The target, a cytochrome c domain-containing protein from Pseudomonadota: MKLLPIMLFAAVSTAMLNGQAVAADGAKLFAEKTCTACHGKDAKTPLMPDYPKIAGQNEAYMIKQMNDIKSGARANGNSAAMKGVMVLVSDQDVKDIAAYVSKLKP

The starting design, a 79-residue minibinder: SQLSELRAIRASLPMFARVAEMTDDAEQLEYIIRALEQLRDKLNSMKVARMLRRLRRRLKRKIKRILRRVRRKLRRVQQ

Predicted structure:
Amino acid sequence: MKLLPIMLFAAVSTAMLNGQAVAADGAKLFAEKTCTACHGKDAKTPLMPDYPKIAGQNEAYMIKQMNDIKSGARANGNSAAMKGVMVLVSDQDVKDIAAYVSKLKP
Amino acid sequence: SQLSELRAIRASLPMFARVAEMTDDAEQLEYIIRALEQLRDKLNSMKVARMLRRLRRRLKRKIKRILRRVRRKLRRVQQ
Repeated sequence: MKLLPIMLFAAVSTAMLNGQAVAADGAKLFAEKTCTACHGKDAKTPLMPDYPKIAGQNEAYMIKQMNDIKSGARANGNSAAMKGVMVLVSDQDVKDIAAYVSKLKP
Repeated sequence: SQLSELRAIRASLPMFARVAEMTDDAEQLEYIIRALEQLRDKLNSMKVARMLRRLRRRLKRKIKRILRRVRRKLRRVQQ
């Protein structure tokens, strides 16, 4: 009887920890990779008028845009400066950031 | 390519300096410092072609100057 409750508790705890880790990674990465510096903490208060508001944009679209900037396929406008930031951003970071930002209120 | 990566880092440095001048948010300044430190560490770890060593060295010096300015601003903001 004691072993069964411990096993169930451990399984539930593991699942909750994994879910919390995924959710926190995107928000933490958005700040740590300096996305907030140009896009604002809420992703819709850009520091300069020509920087885009990205809160709530389509997740797949954001992944494509970040990857295109990273590779150089998108090189117009302010993309050159963002490409330099993308040096710090891994392919998995791109996915985690896009998942987070896409769920923010526009 | 190594050249493309060095050029991308170079292009980002004026933006980091500009943003640091525009913000008084200490947390944001701390993240800018950490990003610049990561770019410096990336430059140190890169195995670059001999012809690119001068460019890498110039970028490291520019990062050092920007770091000094941003750290000084962070201290002012925290006072």

The site was mostly helical. Binder helix 1 lay along target residues Ala80 to Val87 and reached Thr34, Ala37, Cys38 and Leu47. Helix 2 met target Ala31, Glu32, Thr34, Thr36, Val87 and Leu88, while two acidic binder residues paired with target Lys41. All structures and binding changes here were computed, and none was measured in the lab. Each round edited the binder that was best so far, which I call the baseline.

Round 1 tried p.Arg18Asp, and the variant was expected to bind less tightly than the baseline. Binder Arg18, in helix 1, had only grazed target Tyr51, yet the aspartate version could not be placed reliably. The charge reversal or aspartate's poor helix propensity may have mattered, since that faint contact explained little.

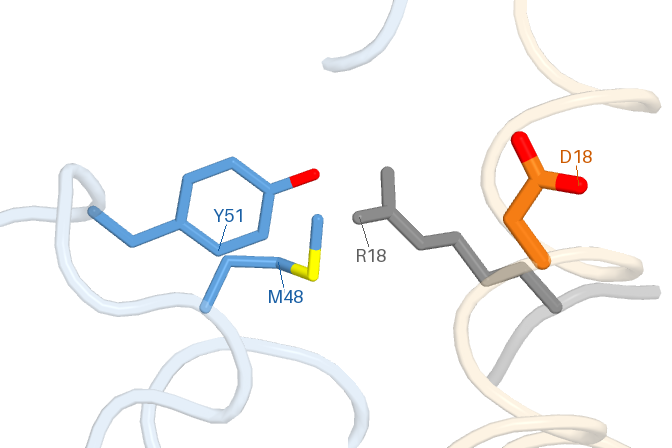
Close-up of p.Arg18Asp with target Met48 and Tyr51, showing the old side chain in gray, the new in orange and target residues in blue. In every panel, a dashed line is a polar contact in that particular model; the text counts only contacts that most of the models share.

Round 2 set p.Tyr31Gly against the baseline, and the two were predicted to bind about equally. The helix 2 tyrosine had rested on target Ala31 and Glu32, whereas glycine just brushed target Thr34 and Ala37. Removing a whole ring at no evident cost suggested that its packing was worth little. The edit was not kept.

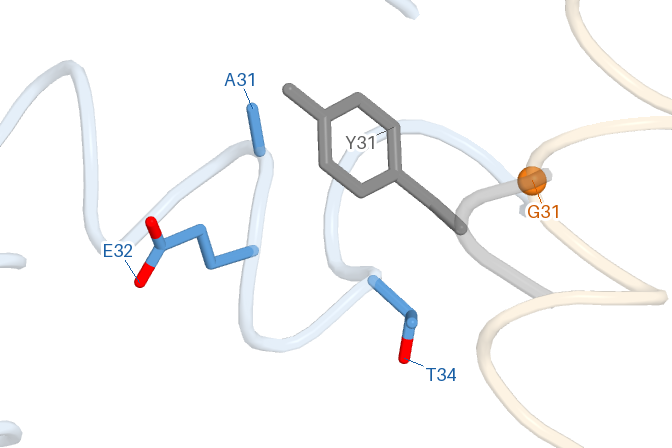
The p.Tyr31Gly edit with target Ala31, Glu32 and Thr34.

Round 3 assessed p.Ala35Glu, which badly underperformed the baseline in the prediction. This helix 2 alanine had sat against target Thr34, and with glutamate no dependable binding arrangement emerged. A plausible reason was the cost of pulling a carboxylate out of water and into the interface.

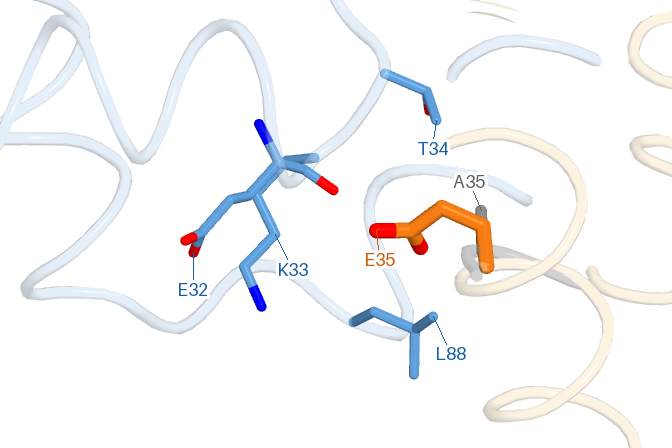
The p.Ala35Glu edit with target Glu32, Lys33, Thr34 and Leu88.

In round 4, p.Phe16Ser was predicted to weaken binding greatly. From helix 1, the phenylalanine had contacted target Thr34 and Val85, bridging two segments of the site. The serine variant had no convincing fit, probably because such a short, polar side chain could not fill the ring's space.

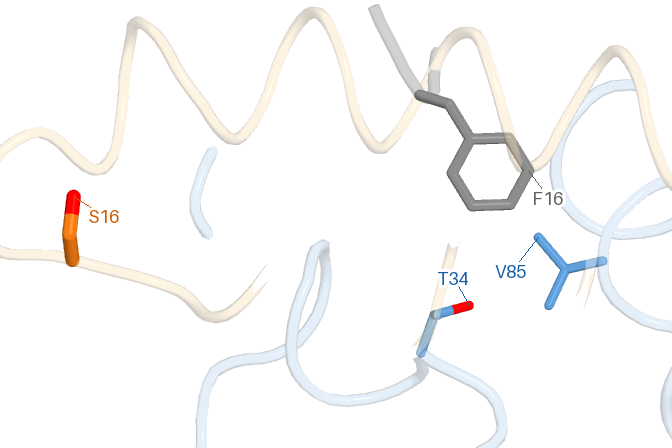
The p.Phe16Ser variant overlaid on the earlier pose, with target Thr34 and Val85.

Round 5 made p.Gln28Thr, and the modelled affinity seemed about the same as the baseline's. In helix 2, glutamine's hydrogen bond to the backbone of target Thr36 gave way to threonine packing against target Ala37. It looked like an even trade, and the baseline stayed.

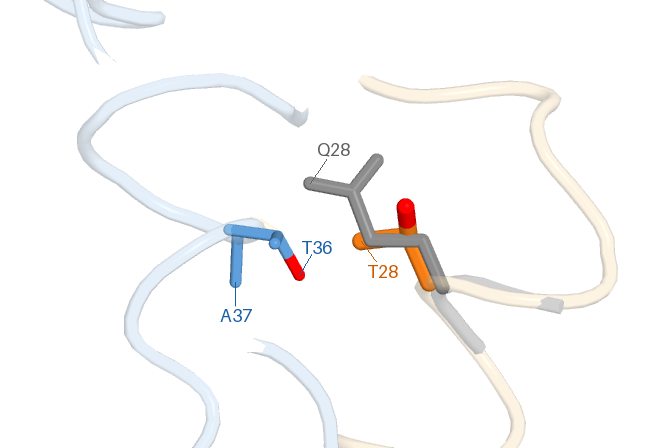
The p.Gln28Thr edit with target Thr36 and Ala37.

Round 6 combined p.Asp25Phe, p.Gln28Ala, p.Gln38Arg and p.Lys42Met, and this form was computed to perform far worse than the baseline. Binder loop residue Asp25 had formed a salt bridge with target Lys41. In binder helix 2, Gln28 had bonded to the backbone of target Thr36, while Gln38 and Lys42 had leaned on target Leu88 and Val87. The variant could not be docked with confidence, and no single edit could be blamed.

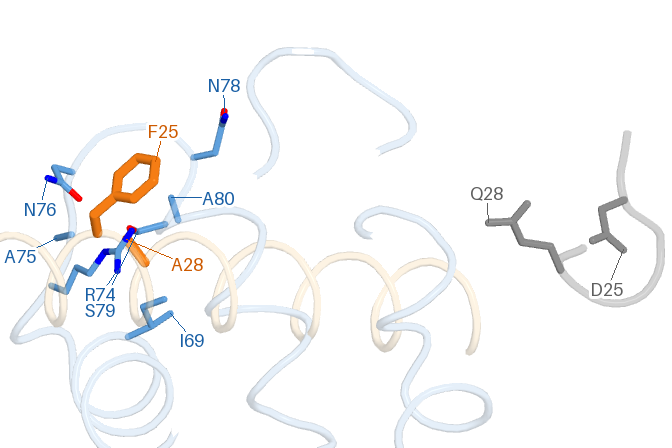
The p.Asp25Phe and p.Gln28Ala edits overlaid on the earlier pose, with target residues including Arg74, Asn76 and Asn78.

Round 7 tried p.Glu27Asp, which was expected to bind about as well as the baseline. The glutamate, early in helix 2, had made a salt bridge to target Lys41, but the shorter aspartate held no lasting contact. That bridge seemed dispensable, as exposed ion pairs often are. The baseline was unchanged.

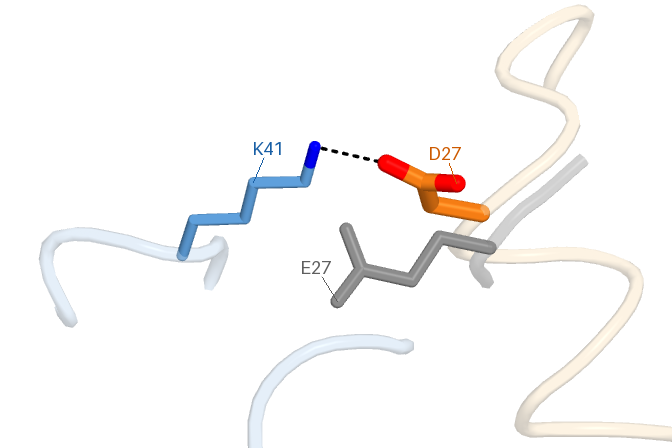
The p.Glu27Asp edit with target Lys41.

Round 8 set p.Gln28Ile against the baseline, and the variant was predicted to bind much more tightly. Isoleucine gave up the hydrogen bond to target Thr36 and packed against target Ala37 and Lys41, while binder Ile32 also settled onto Ala37. Threonine had reached that alanine without benefit, so I would infer that isoleucine's larger, fully nonpolar side chain made the difference. This became the baseline.

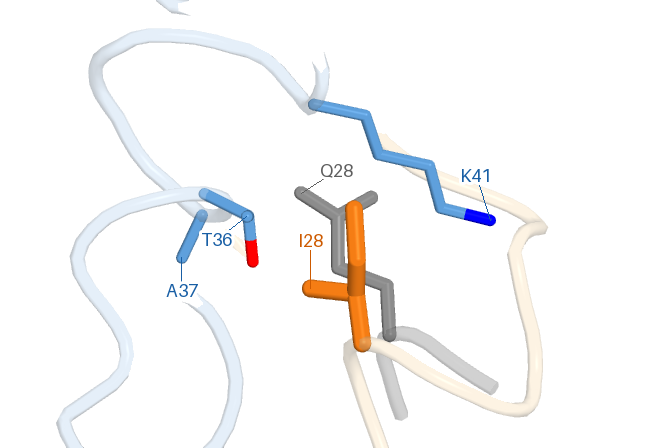
The p.Gln28Ile edit with target Thr36, Ala37 and Lys41.

Round 9 assessed p.Glu5Trp, p.Ala8Ser, p.Phe16His and p.Val19Met together, and the modelled binder fell far short of the baseline. In order, these helix 1 positions had touched target Val87, Lys83, Thr34 with Val85, and Ala37 with Leu47. No trustworthy complex was found afterward. A more polar ring at binder position 16 was one suspect, but the edits were not separated.

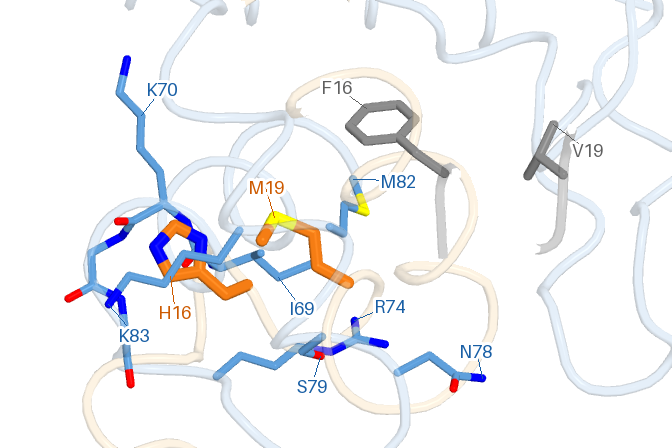
The p.Val19Met and p.Phe16His edits overlaid on the earlier pose, with target residues including Ile69, Met82 and Lys83.

In round 10, p.Ala8Glu was predicted to weaken binding sharply. The helix 1 alanine had nestled against target Lys83, and the glutamate variant's placement was uncertain. A nearby lysine does not guarantee a salt bridge, and the helices may have sat too close here to suit a long, charged side chain.

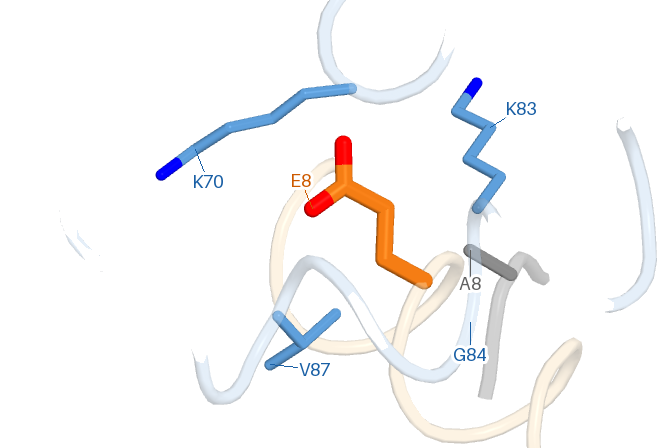
The p.Ala8Glu edit with target Lys70, Lys83, Gly84 and Val87.

Round 11 made p.Ala11Lys, p.Phe16Val, p.Val19Ile and p.Asp25His, and the computed affinity was far below the baseline's. Binder Ala11 had lightly touched target Ala80 and Ala81, Phe16 had spanned target Thr34 and Val85, Val19 had covered target Ala37 and Leu47, and Asp25 had paired with target Lys41. The variant gave no reliable complex. Losing the ring echoed round 4, though any of these edits could have contributed.

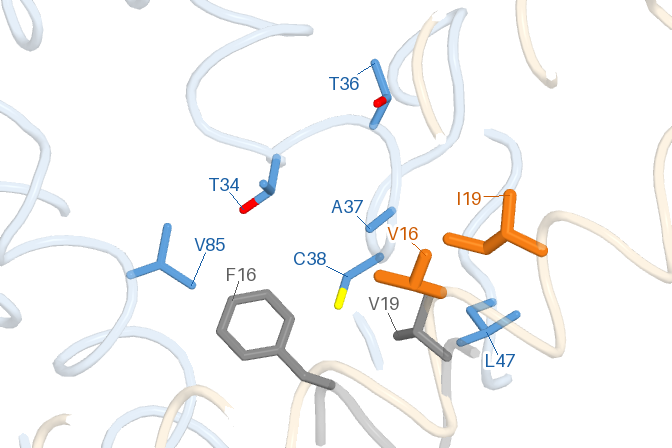
The p.Val19Ile and p.Phe16Val edits overlaid on the earlier pose, with target residues including Thr34, Ala37, Leu47 and Val85.

Round 12 combined p.Ser4Thr, p.Phe16Tyr, p.Tyr31Asn and p.Leu39Tyr, and this form was predicted to perform better than the baseline. Binder Tyr39, in helix 2, kept leucine's contacts with target Val87 and Leu88, added packing on target Gly84, and hydrogen-bonded to the backbone of Gly84 and Val85. Binder Tyr16 stayed on target Thr34 and gained a hydrogen bond to it, but left Val85. Binder Asn31 touched target Ala31 and bonded to its backbone, giving up target Glu32, while Thr4 only skimmed target Lys83, as serine had.

Elsewhere, binder Ala11, Thr23 and Gln38 gained packing on target Ala80, Leu47 and Leu88 respectively, and binder Val19 lost Leu47. Adding hydrogen bonds while preserving most of the packing may have helped, but this round could not apportion the credit. All four edits were carried forward.

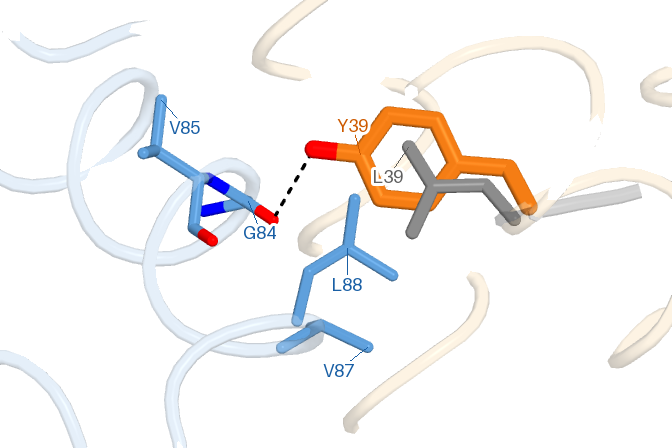
The p.Leu39Tyr edit with target Gly84, Val85, Val87 and Leu88.

Round 13 tried p.Ala8Leu, which was expected to bind less tightly than the baseline. Leucine kept the contact with target Lys83 and added Val87, while binder Ser12 lost its contact with target Ala81. Together with the glutamate result, this suggested that the position preferred a small side chain, even when a larger one touched more of the target.

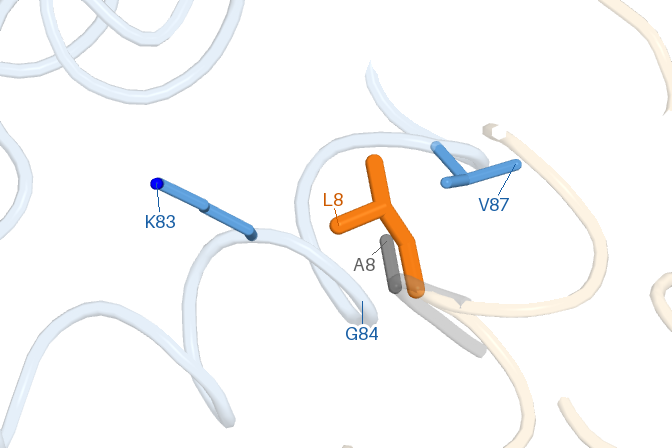
The p.Ala8Leu edit with target Lys83, Gly84 and Val87.

Round 14 set p.Arg18Lys against the baseline, and predicted binding was about the same. The arginine by then lay against target Met48, which lysine scarcely reached, and binder Thr23 lost contact with target Leu47. Unlike aspartate, lysine preserved a long, positive, helix-friendly side chain, which may explain why it was tolerated. Arginine was retained.

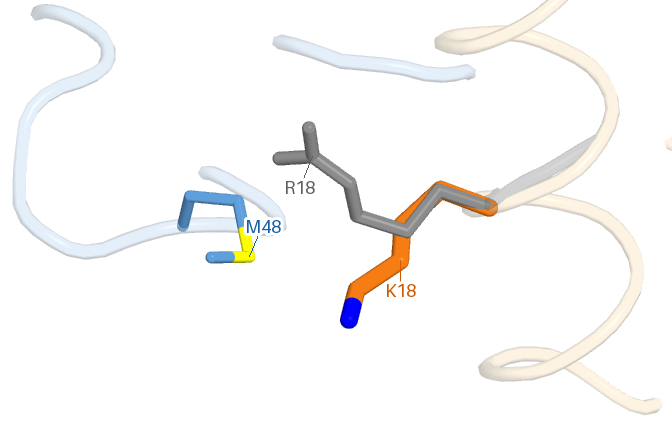
The p.Arg18Lys edit with target Met48.

Round 15 assessed p.Ile32Gln, and the modelled binder heavily underperformed the baseline. This helix 2 isoleucine had made only glancing contact with target Thr34 and Ala37, yet the glutamate-sized, polar glutamine left no credible binding arrangement. The contacts did not explain so large a drop. Perhaps isoleucine supported the binder's own helix packing.

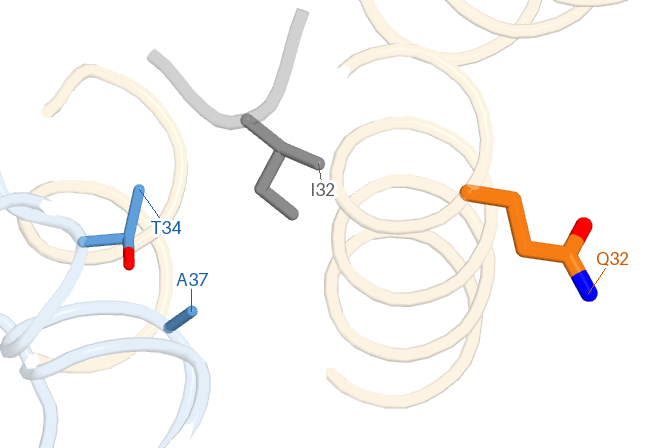
The p.Ile32Gln variant overlaid on the earlier pose, with target Thr34 and Ala37.

In round 16, p.Lys62Leu was predicted to strengthen binding. Neither side chain at this helix 3 position had steady contact with the target, and binder Ser12, Thr23 and Tyr39 lost packing on target Ala81, Leu47 and Gly84 respectively. The contacts therefore did not explain the gain, and a steadier binder fold was only a guess. The edit joined the baseline.

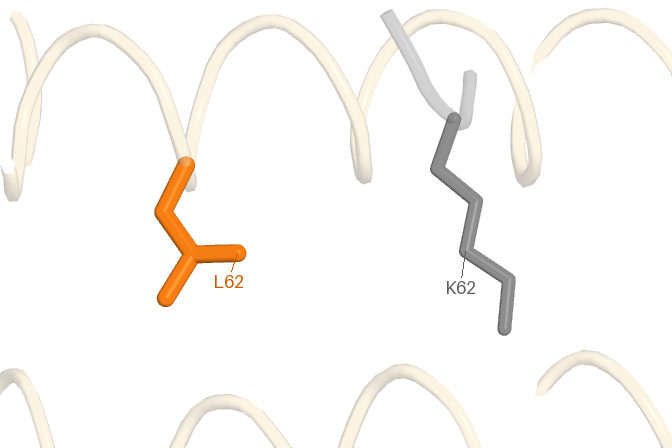
The p.Lys62Leu edit, with the earlier binder overlaid on the variant's pose and no target residue near enough to draw.

Round 17 made p.Ala8Gln, p.Ser12Ala, p.Tyr16Asn and p.Arg34Lys, and the modelled affinity appeared far lower than the baseline's. Binder Ala8 and Ser12 had rested on target Lys83 and Gly84, Tyr16 had packed and bonded with target Thr34, and binder Arg34 had brushed target Glu32. The variant had no well-defined fit. Enlarging position 8 and removing the ring at 16 both resembled earlier losses, but neither was isolated here.

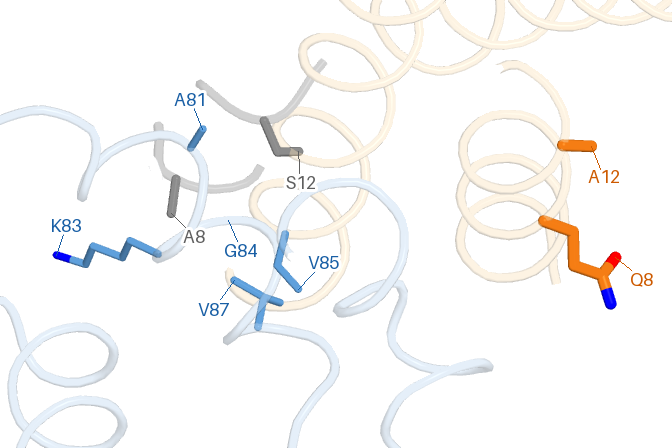
The p.Ala8Gln and p.Ser12Ala edits overlaid on the earlier pose, with target residues including Ala81, Lys83 and Gly84.

Round 18 tried p.Ala35Met, and this form was computed to perform on a par with the baseline. Alanine had only grazed target Thr34 and Leu88, whereas methionine packed against both and against Val85. Binder Gln38 meanwhile lost target Leu88, perhaps offsetting the new contacts. Since a long side chain fitted, glutamate's earlier trouble more likely came from charge than size, although the background differed. Alanine stayed.

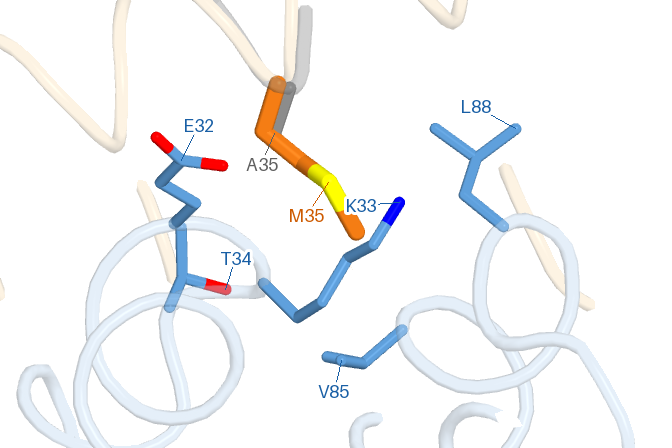
The p.Ala35Met edit with target residues including Thr34, Val85 and Leu88.

Round 19 tried p.Tyr39Leu, and the variant was expected to bind far less tightly than the baseline. Leucine still covered target Val87 and Leu88, but the hydrogen bonds to the backbone of target Gly84 and Val85 disappeared, and binder Glu5 lost Val87. This reversal isolated one of the round 12 edits and showed that Tyr39 mattered in this background, probably through its hydroxyl. Tyrosine was retained.

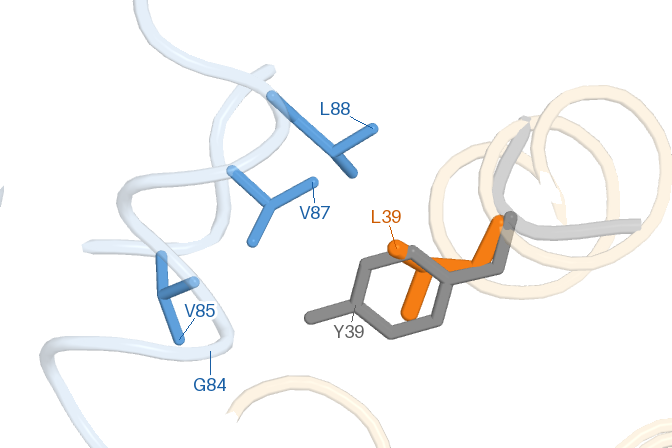
The p.Tyr39Leu edit with target Gly84, Val85, Val87 and Leu88.

The best design overall came from round 16 and carried p.Ser4Thr, p.Phe16Tyr, p.Gln28Ile, p.Tyr31Asn, p.Leu39Tyr and p.Lys62Leu. Its interface was modelled with confidence, and it was predicted to bind far better than the starting design.

Its sequence: SQLTELRAIRASLPMYARVAEMTDDAEILENIIRALEQYRDKLNSMKVARMLRRLRRRLKRLIKRILRRVRRKLRRVQQ

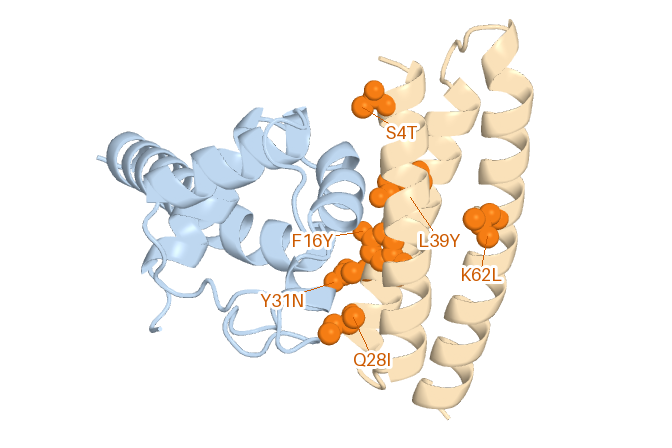
The whole final complex, with the target in pale blue, the binder in pale orange and side chains that differ from the start as orange spheres.

For this target, the predictions favored nonpolar packing secured by well-placed hydrogen bonds. The clearest preferences were isoleucine at binder position 28 against target Ala37, tyrosine at 39 bonding to the backbone of target Gly84 and Val85, and phenylalanine or tyrosine at 16 over target Thr34. They also favored a small alanine at binder position 8 facing target Lys83, a hydrophobic isoleucine at 32, arginine or lysine at 18, alanine or methionine at 35 and, for unclear reasons, leucine at 62. Binder positions 27 and 31 were more forgiving. The changes to avoid, by these predictions, were acidic residues at binder positions 8, 18 and 35, bulk at 8, a polar replacement at 32, and loss of the ring at 16 or the tyrosine at 39.